The target is the UPF0738 protein D3H55_23215 from Bacillaceae: MRKKIHLTKPDLLEEKLVLHSSDEVTESNLKPAGQVLVDSDNFSFVYFAESEEDYVLIHIQEECWEALKSAFEQKLPVFAGLGEIQFELEGLHHELEFLIENIEGNSNYGEEMVKKVEAVFLEKA

The starting binder is a nanobody: QVQLQESGGGLVQAGGSLRLSCAASGSVISKYFVTWYRQAPGKQREWVATMTPRGYTIYASSVEGRFTLSRDNAKNTVYLQMNSLKPEDTAVYYCNLGSLRDYYWGQGTQVTVSS

Predicted structure:
């Protein structure tokens, strides 16, 4: 029984980036699990978080990617905005660096996903 | 420190099966996300499958339905059962253990699928 949360609304602040969800979020006491996977069907990076009961899958949707790139360039911490709480996506930059390297030019991730990732993170047309 | 030993690779005809093992020492394998990657000559590394610490499994679409992850905690080992193998599955297969703080890689095991 894994819950999905979709982050779609970036808010780039002076000292951090907050990615907000439009989903209704009821979970509390979330902790990072430290892994990120690629969802090529939904054009998202899936960050694993953990509640006491199960994993919570945090989808970082493509609407957030430009702001995410900017935050990495500025070395800003990145948070998920989940109602009144902000949950830090610890380890995200390291995981995404690895994933983006693997995705570049790699049709096994799907041609459209590859093109979108390259366009945003690697400035390819 | 944590050490990984991949094994179980070899030569097999298309349609055949192999079971890969990722055995850990120096830590408990169930603490980690265990991920299999593969790399064919001249190609970039491709994600294959991941098992979470809680035992959930996620597969790349190219292998879903053919490959199955399992774990034997008594042997501190994760297995990748590969059925209905295709020549496109030919690669060196690598096991990775990941957590927030630690990443460990094995040396890889060769899988060759002949037509």

Residues are numbered sequentially along each chain, not by an antibody scheme. The site combines target strands bearing Gln35, Leu37, Phe48 and Tyr55, an acidic turn from Glu50 to Asp54, and a helix bearing Glu95 and Phe98. The binder's CDR1 and CDR2 cover the strands and turn, CDR3 reaches target Pro32, Glu90 and Glu95, and its framework meets Phe98.

All structures and all gains or losses in binding are computed predictions, unconfirmed by experiment. Each mutant is built on, and compared with, the best design so far, called the reference.

## Mutant 1

Pro53→Leu replaces a CDR2 residue that only grazes target Tyr55. The modelled interaction gets weaker. Leu53 forms a backbone hydrogen bond to that tyrosine, and binder Ile58 reaches target Phe48, so the contacts do not explain the loss.

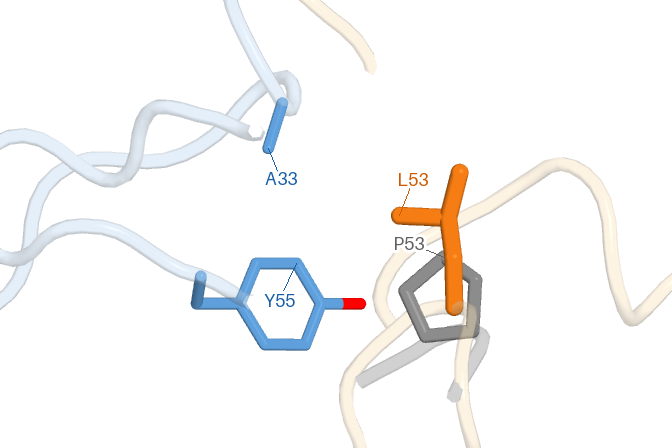
Pro53→Leu near target Ala33 and Tyr55, with the old side chain gray, the new one orange and target residues blue. Only one of the repeated predictions is pictured each time, with dashes for its possible hydrogen bonds; only those that persist from model to model count as bonds in the text.

## Mutant 2

Phe33→Asp/Ile58→Tyr changes a CDR1 ring lying against target Ala33, Gln35 and Phe48, and a CDR2 side chain touching target Leu37. The modelled interaction becomes much weaker, with no reliable pose. Burying a charge or crowding the leucine could each be responsible.

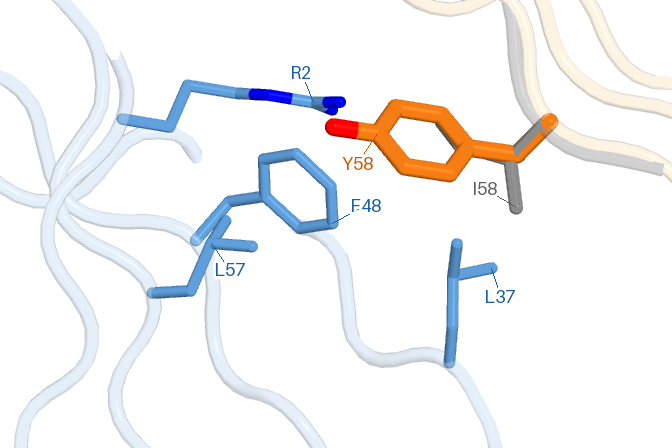
Ile58→Tyr, overlaid on the reference pose, with target Arg2, Leu37, Phe48 and Leu57.

## Mutant 3

Pro53→Glu again replaces the proline at the edge of target Tyr55. The modelled interaction strengthens, and this mutant becomes the reference. Glu53 packs against the tyrosine and hydrogen-bonds to it through side chain and backbone, while binder Phe33 also reaches it and binder Ser99 gains a backbone bond to target Gln35. These gains apparently outweigh the like charge of nearby target Glu50.

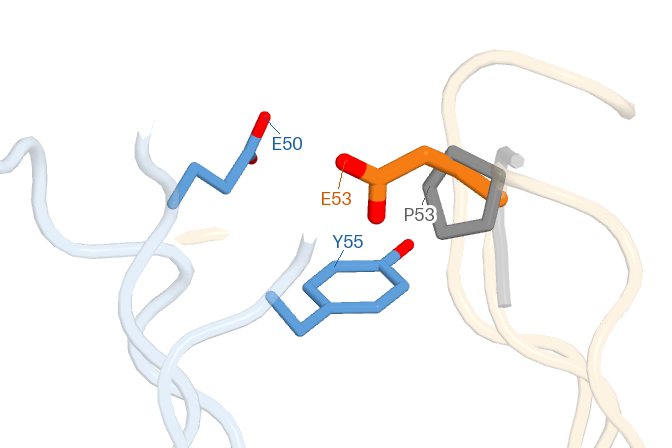
Pro53→Glu with target Glu50 and Tyr55.

## Mutant 4

Arg54→Asn/Ser99→Gln alters CDR2 and CDR3. Arg54 forms a salt bridge with target Glu50 and hydrogen bonds along the acidic turn; Ser99 has its backbone bond to target Gln35. A far weaker modelled interaction results, without a dependable pose. Short, neutral asparagine cannot keep the salt bridge, though the glutamine may share the blame.

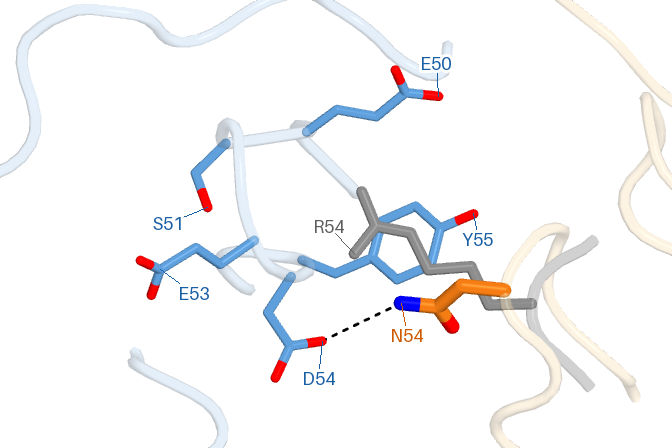
Arg54→Asn with target Glu50, Ser51, Glu53, Asp54 and Tyr55.

## Mutant 5

Ile58→Tyr/Leu100→Arg replaces the isoleucine on target Leu37 and a CDR3 leucine resting on target Pro32 and Glu90. The modelled interaction weakens sharply, and the binder cannot be placed with confidence. Both mutations put larger, more polar groups at aliphatic contacts, and their effects cannot be separated here.

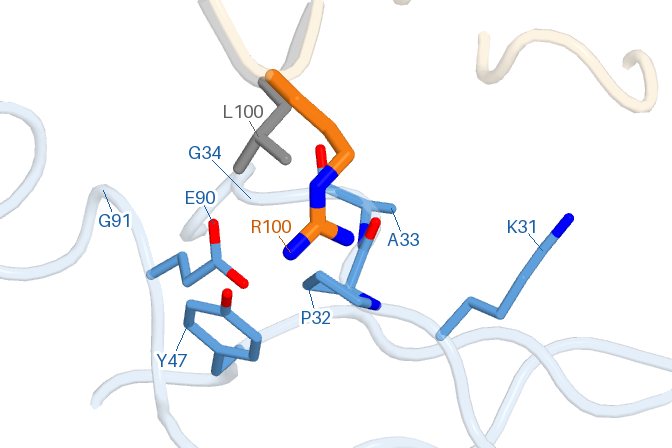
Leu100→Arg, overlaid on the reference pose, with target residues including Pro32, Tyr47 and Glu90.

## Mutant 6

Phe33→Ile exchanges the ring touching target Ala33, Gln35, Phe48 and Tyr55 for a branched side chain. The modelled interaction gets much weaker, and no clear pose emerges. Isoleucine is also hydrophobic, which suggests that the ring's flat shape and reach matter.

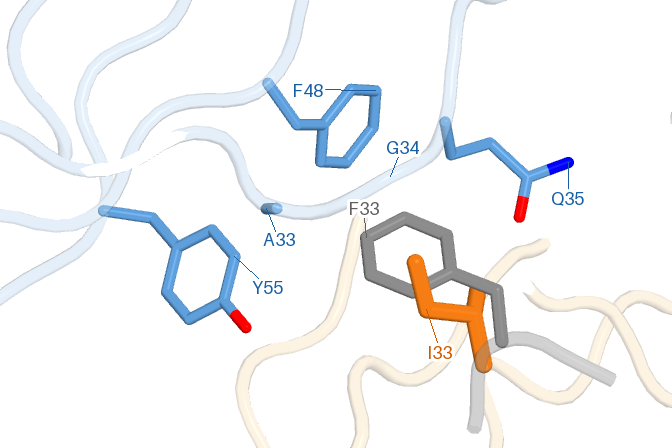
Phe33→Ile with target Ala33, Gly34, Gln35, Phe48 and Tyr55.

## Mutant 7

Arg54→Lys swaps the cation that pairs with target Glu50 and bonds to the backbone of target Ser51 and Glu53. The modelled interaction gets stronger, and the lysine is carried forward. Lys54 lies along the turn and keeps the backbone bond to target Tyr55, but loses the salt bridge and the other hydrogen bonds. Its charge still suits this acidic patch, yet the contacts offer no clear reason for a gain.

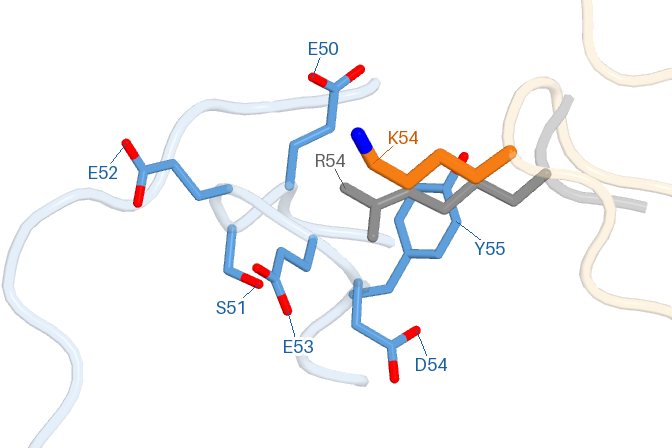
Arg54→Lys with the target segment from Glu50 to Tyr55.

## Mutant 8

Thr52→Gln/Tyr103→Val changes a CDR2 threonine hydrogen-bonded to target Tyr55 and a CDR3 tyrosine that packs on target His94 and bonds to Glu95. The modelled interaction is far weaker and the pose uncertain. Glutamine may be too long for its space, or valine too short to reach the helix.

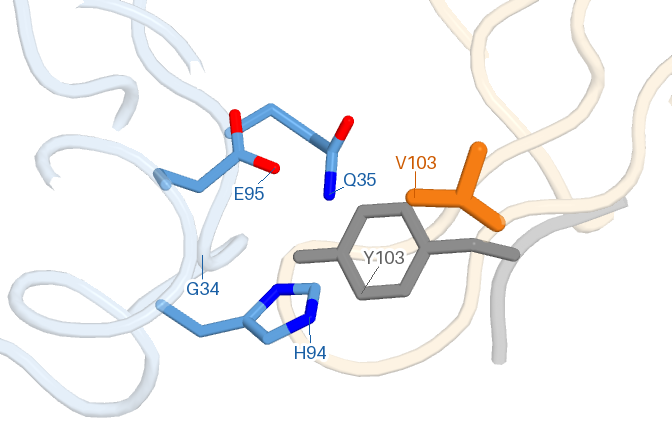
Tyr103→Val, overlaid on the reference pose, with target Gly34, Gln35, His94 and Glu95.

## Mutant 9

Thr52→Ala/Gly98→Leu trims the threonine bonded to target Tyr55 and adds a side chain where CDR3 scarcely meets target Gln35. The modelled interaction grows stronger, giving a new reference. Ala52 still packs against the tyrosine, and Leu98 contacts target Gln35 and Glu95 as binder Ser99 and Tyr103, respectively, let go of them. Binder Lys54 now forms a salt bridge with target Glu50. Filling the space beside the glycine plausibly helps, but neither mutation is tested alone.

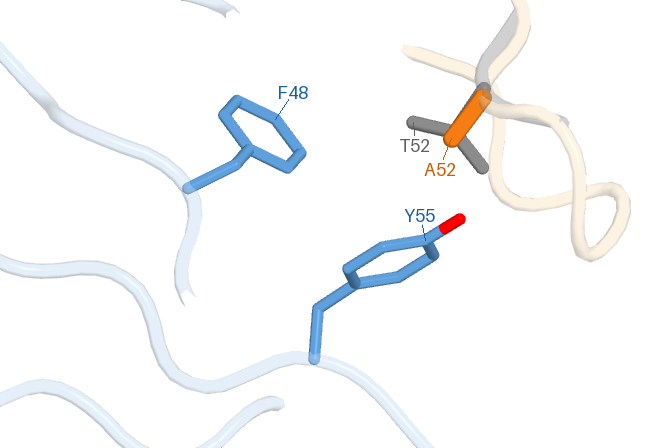
Thr52→Ala with target Phe48 and Tyr55.

## Mutant 10

Leu100→Arg, now by itself, replaces the leucine against target Pro32, Ala33 and Glu90. The modelled interaction weakens greatly. Arg100 makes a salt bridge with Glu90 and a hydrogen bond to the Pro32 backbone, but these seem to be poor compensation for the leucine's close packing.

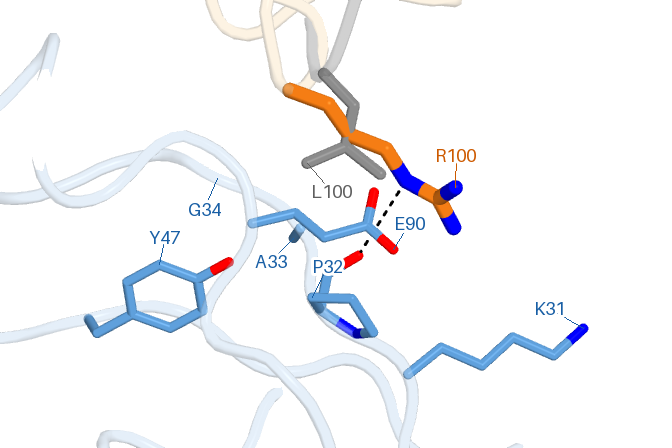
Leu100→Arg with target Lys31 to Gly34, Tyr47 and Glu90.

## Mutant 11

Thr35→Leu/Glu53→Phe enlarges a CDR1 residue that brushes target Gln35 and replaces the glutamate that sits near target Glu50 and bonds through its backbone to Tyr55. The modelled interaction becomes much weaker, with no settled pose. A charge repulsion is removed, but either bulky residue may crowd the interface.

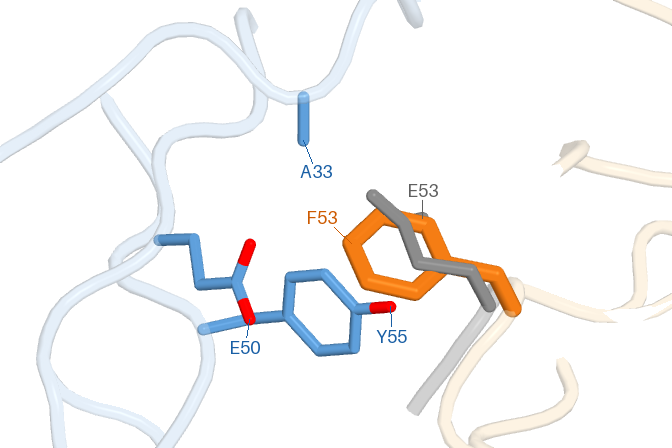
Glu53→Phe with target Ala33, Glu50 and Tyr55.

## Mutant 12

Tyr56→Lys removes a CDR2 ring packed against target Arg2, Phe48, Tyr55 and Leu57. The result is a far weaker modelled interaction and no trustworthy pose. Lysine probably covers this largely nonpolar patch poorly, and it brings positive charge toward the target arginine.

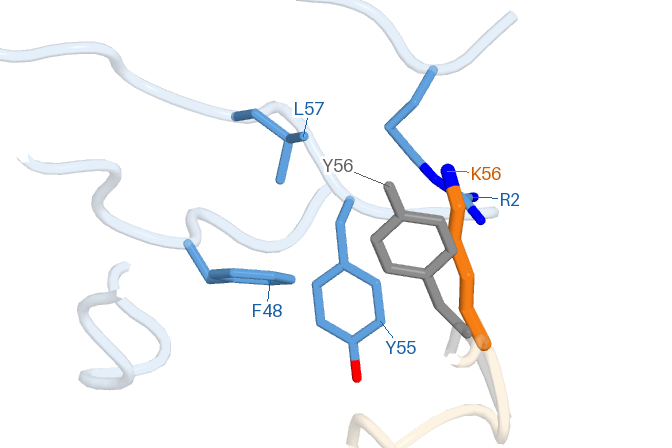
Tyr56→Lys, overlaid on the reference pose, with target Arg2, Phe48, Tyr55 and Leu57.

## Mutant 13

Phe33→Ser puts a small polar residue in place of the ring on target Ala33, Gln35, Phe48 and Tyr55. The modelled interaction weakens sharply, leaving the pose unresolved. Serine likely leaves a gap where the ring fitted.

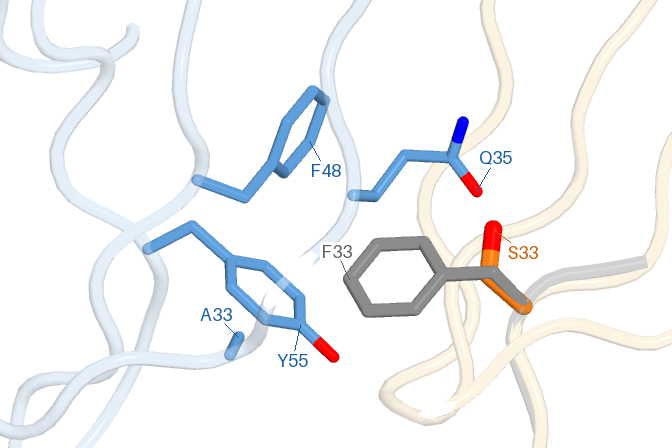
Phe33→Ser, overlaid on the reference pose, with target Ala33, Gln35, Phe48 and Tyr55.

## Mutant 14

Leu100→Phe makes the contact with target Pro32, Ala33 and Glu90 aromatic. The modelled interaction gets weaker. Phe100 keeps these partners and adds target Gly34, but binder Arg101 loses a salt bridge with Glu90, and binder Ile58 leaves target Phe48. The larger ring may nudge the binder out of position.

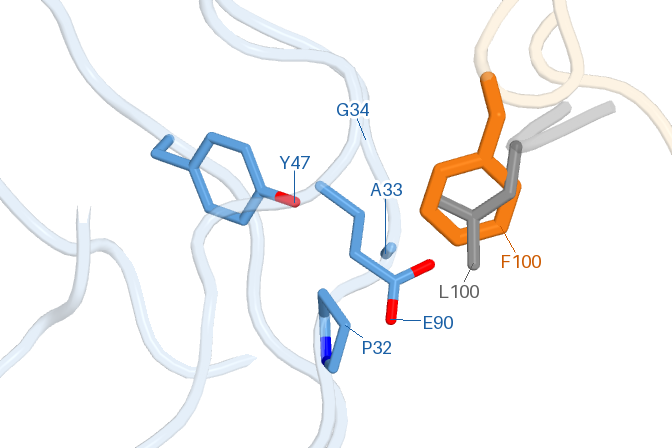
Leu100→Phe with target Pro32, Ala33, Gly34, Tyr47 and Glu90.

## Mutant 15

Tyr56→Trp enlarges the ring that meets target Arg2, Phe48, Tyr55 and Leu57. A weaker modelled interaction follows. Trp56 retains only Arg2 and Phe48, and binder Lys54 loses a hydrogen bond to the backbone of target Glu52. The patch appears to fit tyrosine better than the broader indole.

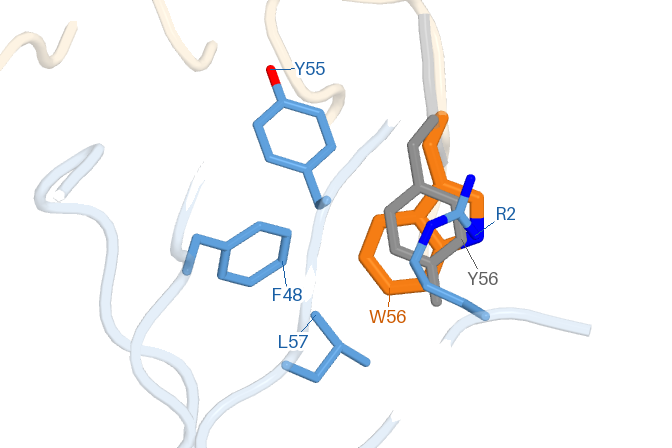
Tyr56→Trp with target Arg2, Phe48, Tyr55 and Leu57.

## Mutant 16

Glu53→Pro/Lys54→Arg restores the starting residues at both positions. Both outgoing residues make backbone bonds to target Tyr55 and lie near target Glu50, the lysine forming a salt bridge. The modelled interaction strengthens, and this becomes the reference. Pro53 hardly contacts the tyrosine, while Arg54 keeps the salt bridge and the backbone bond. Relief of charge repulsion may contribute, but each reversed mutation was earlier a predicted gain, so the preference seems to depend on the surrounding residues.

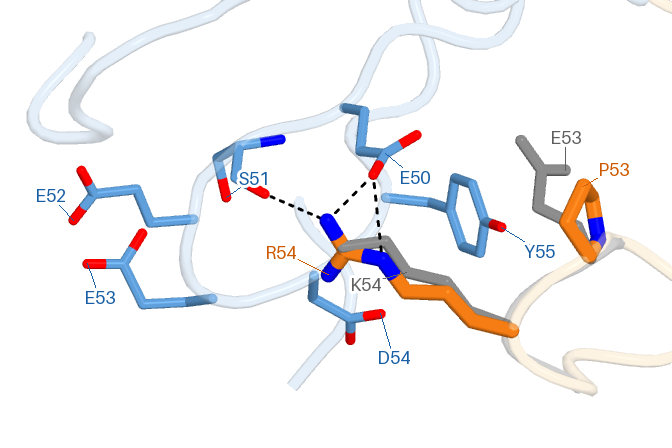
Glu53→Pro/Lys54→Arg with the target segment from Glu50 to Tyr55.

## Mutant 17

Phe33→His offers target Ala33, Gln35 and Phe48 a different aromatic ring. The modelled interaction is much weaker, with no reliable placement. Histidine is smaller and more polar, so flatness alone appears insufficient.

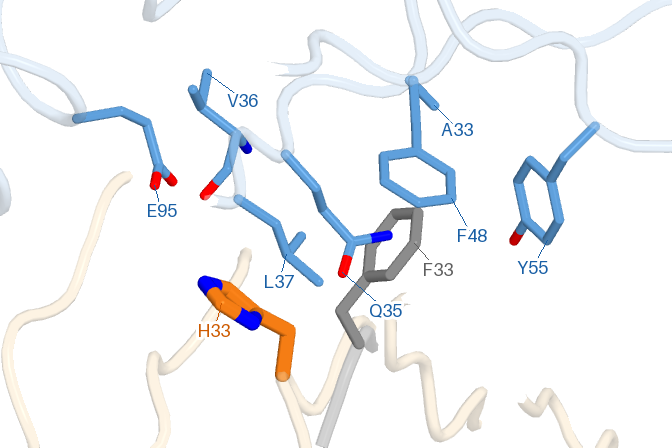
Phe33→His with target residues including Ala33, Gln35, Phe48 and Tyr55.

## Mutant 18

Phe33→Tyr/Arg54→Lys adds a hydroxyl to the ring on target Ala33, Gln35 and Phe48 and swaps the cation paired with target Glu50. The modelled interaction gets far weaker, and the pose is uncertain. Since lysine was tolerated earlier, the hydroxyl is the likelier cause, although it is not tested alone.

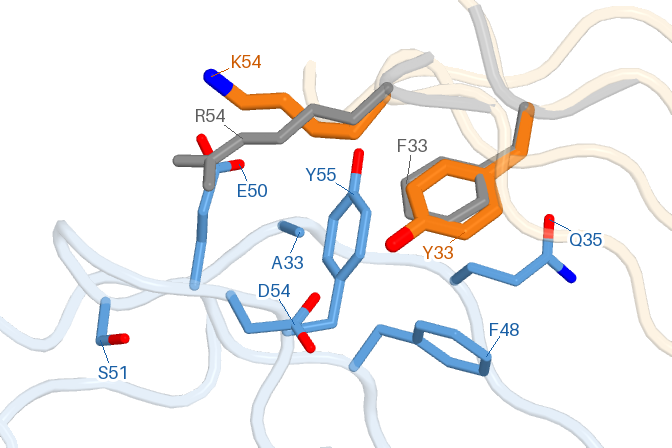
Phe33→Tyr/Arg54→Lys, overlaid on the reference pose, with target residues including Gln35, Phe48, Glu50 and Tyr55.

## The resulting design

The best design overall is mutant 16: QVQLQESGGGLVQAGGSLRLSCAASGSVISKYFVTWYRQAPGKQREWVATMAPRGYTIYASSVEGRFTLSRDNAKNTVYLQMNSLKPEDTAVYYCNLLSLRDYYWGQGTQVTVSS

It differs from the start only by Thr52→Ala/Gly98→Leu, yet its modelled interaction is far stronger, and its interface is predicted with confidence.

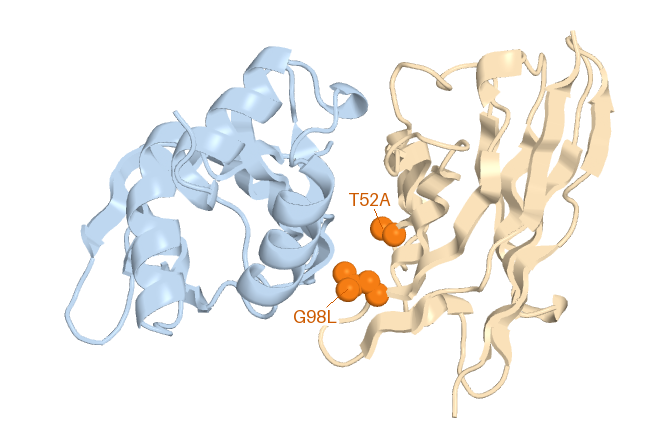
The final complex, with the target pale blue, the binder pale orange and side chains that differ from the start as orange spheres.

## What the target asks of a binder

The predictions favor closely fitted packing on the target's strands and adjoining loops. Binder position 33 prefers phenylalanine against target Ala33, Gln35 and Phe48; position 56 prefers tyrosine against target Arg2, Phe48 and Tyr55; and position 100 prefers leucine against target Pro32, Ala33 and Glu90. Small Ala52 beside target Tyr55 and Leu98 across target Gln35 and Glu95 are favored as a pair.

The acidic turn appears to suit a long, positive side chain at binder position 54, with proline or glutamate at 53 depending on context. Binder Ile58 on target Leu37 is changed only in unfavorable double mutants, and the framework's Tyr37, Arg45 and Trp105 around target Phe98 are untested but persist in the final interface.

The predictions disfavor replacing Phe33, enlarging Tyr56 or Leu100, and trading their packing for charge, even when a new salt bridge forms.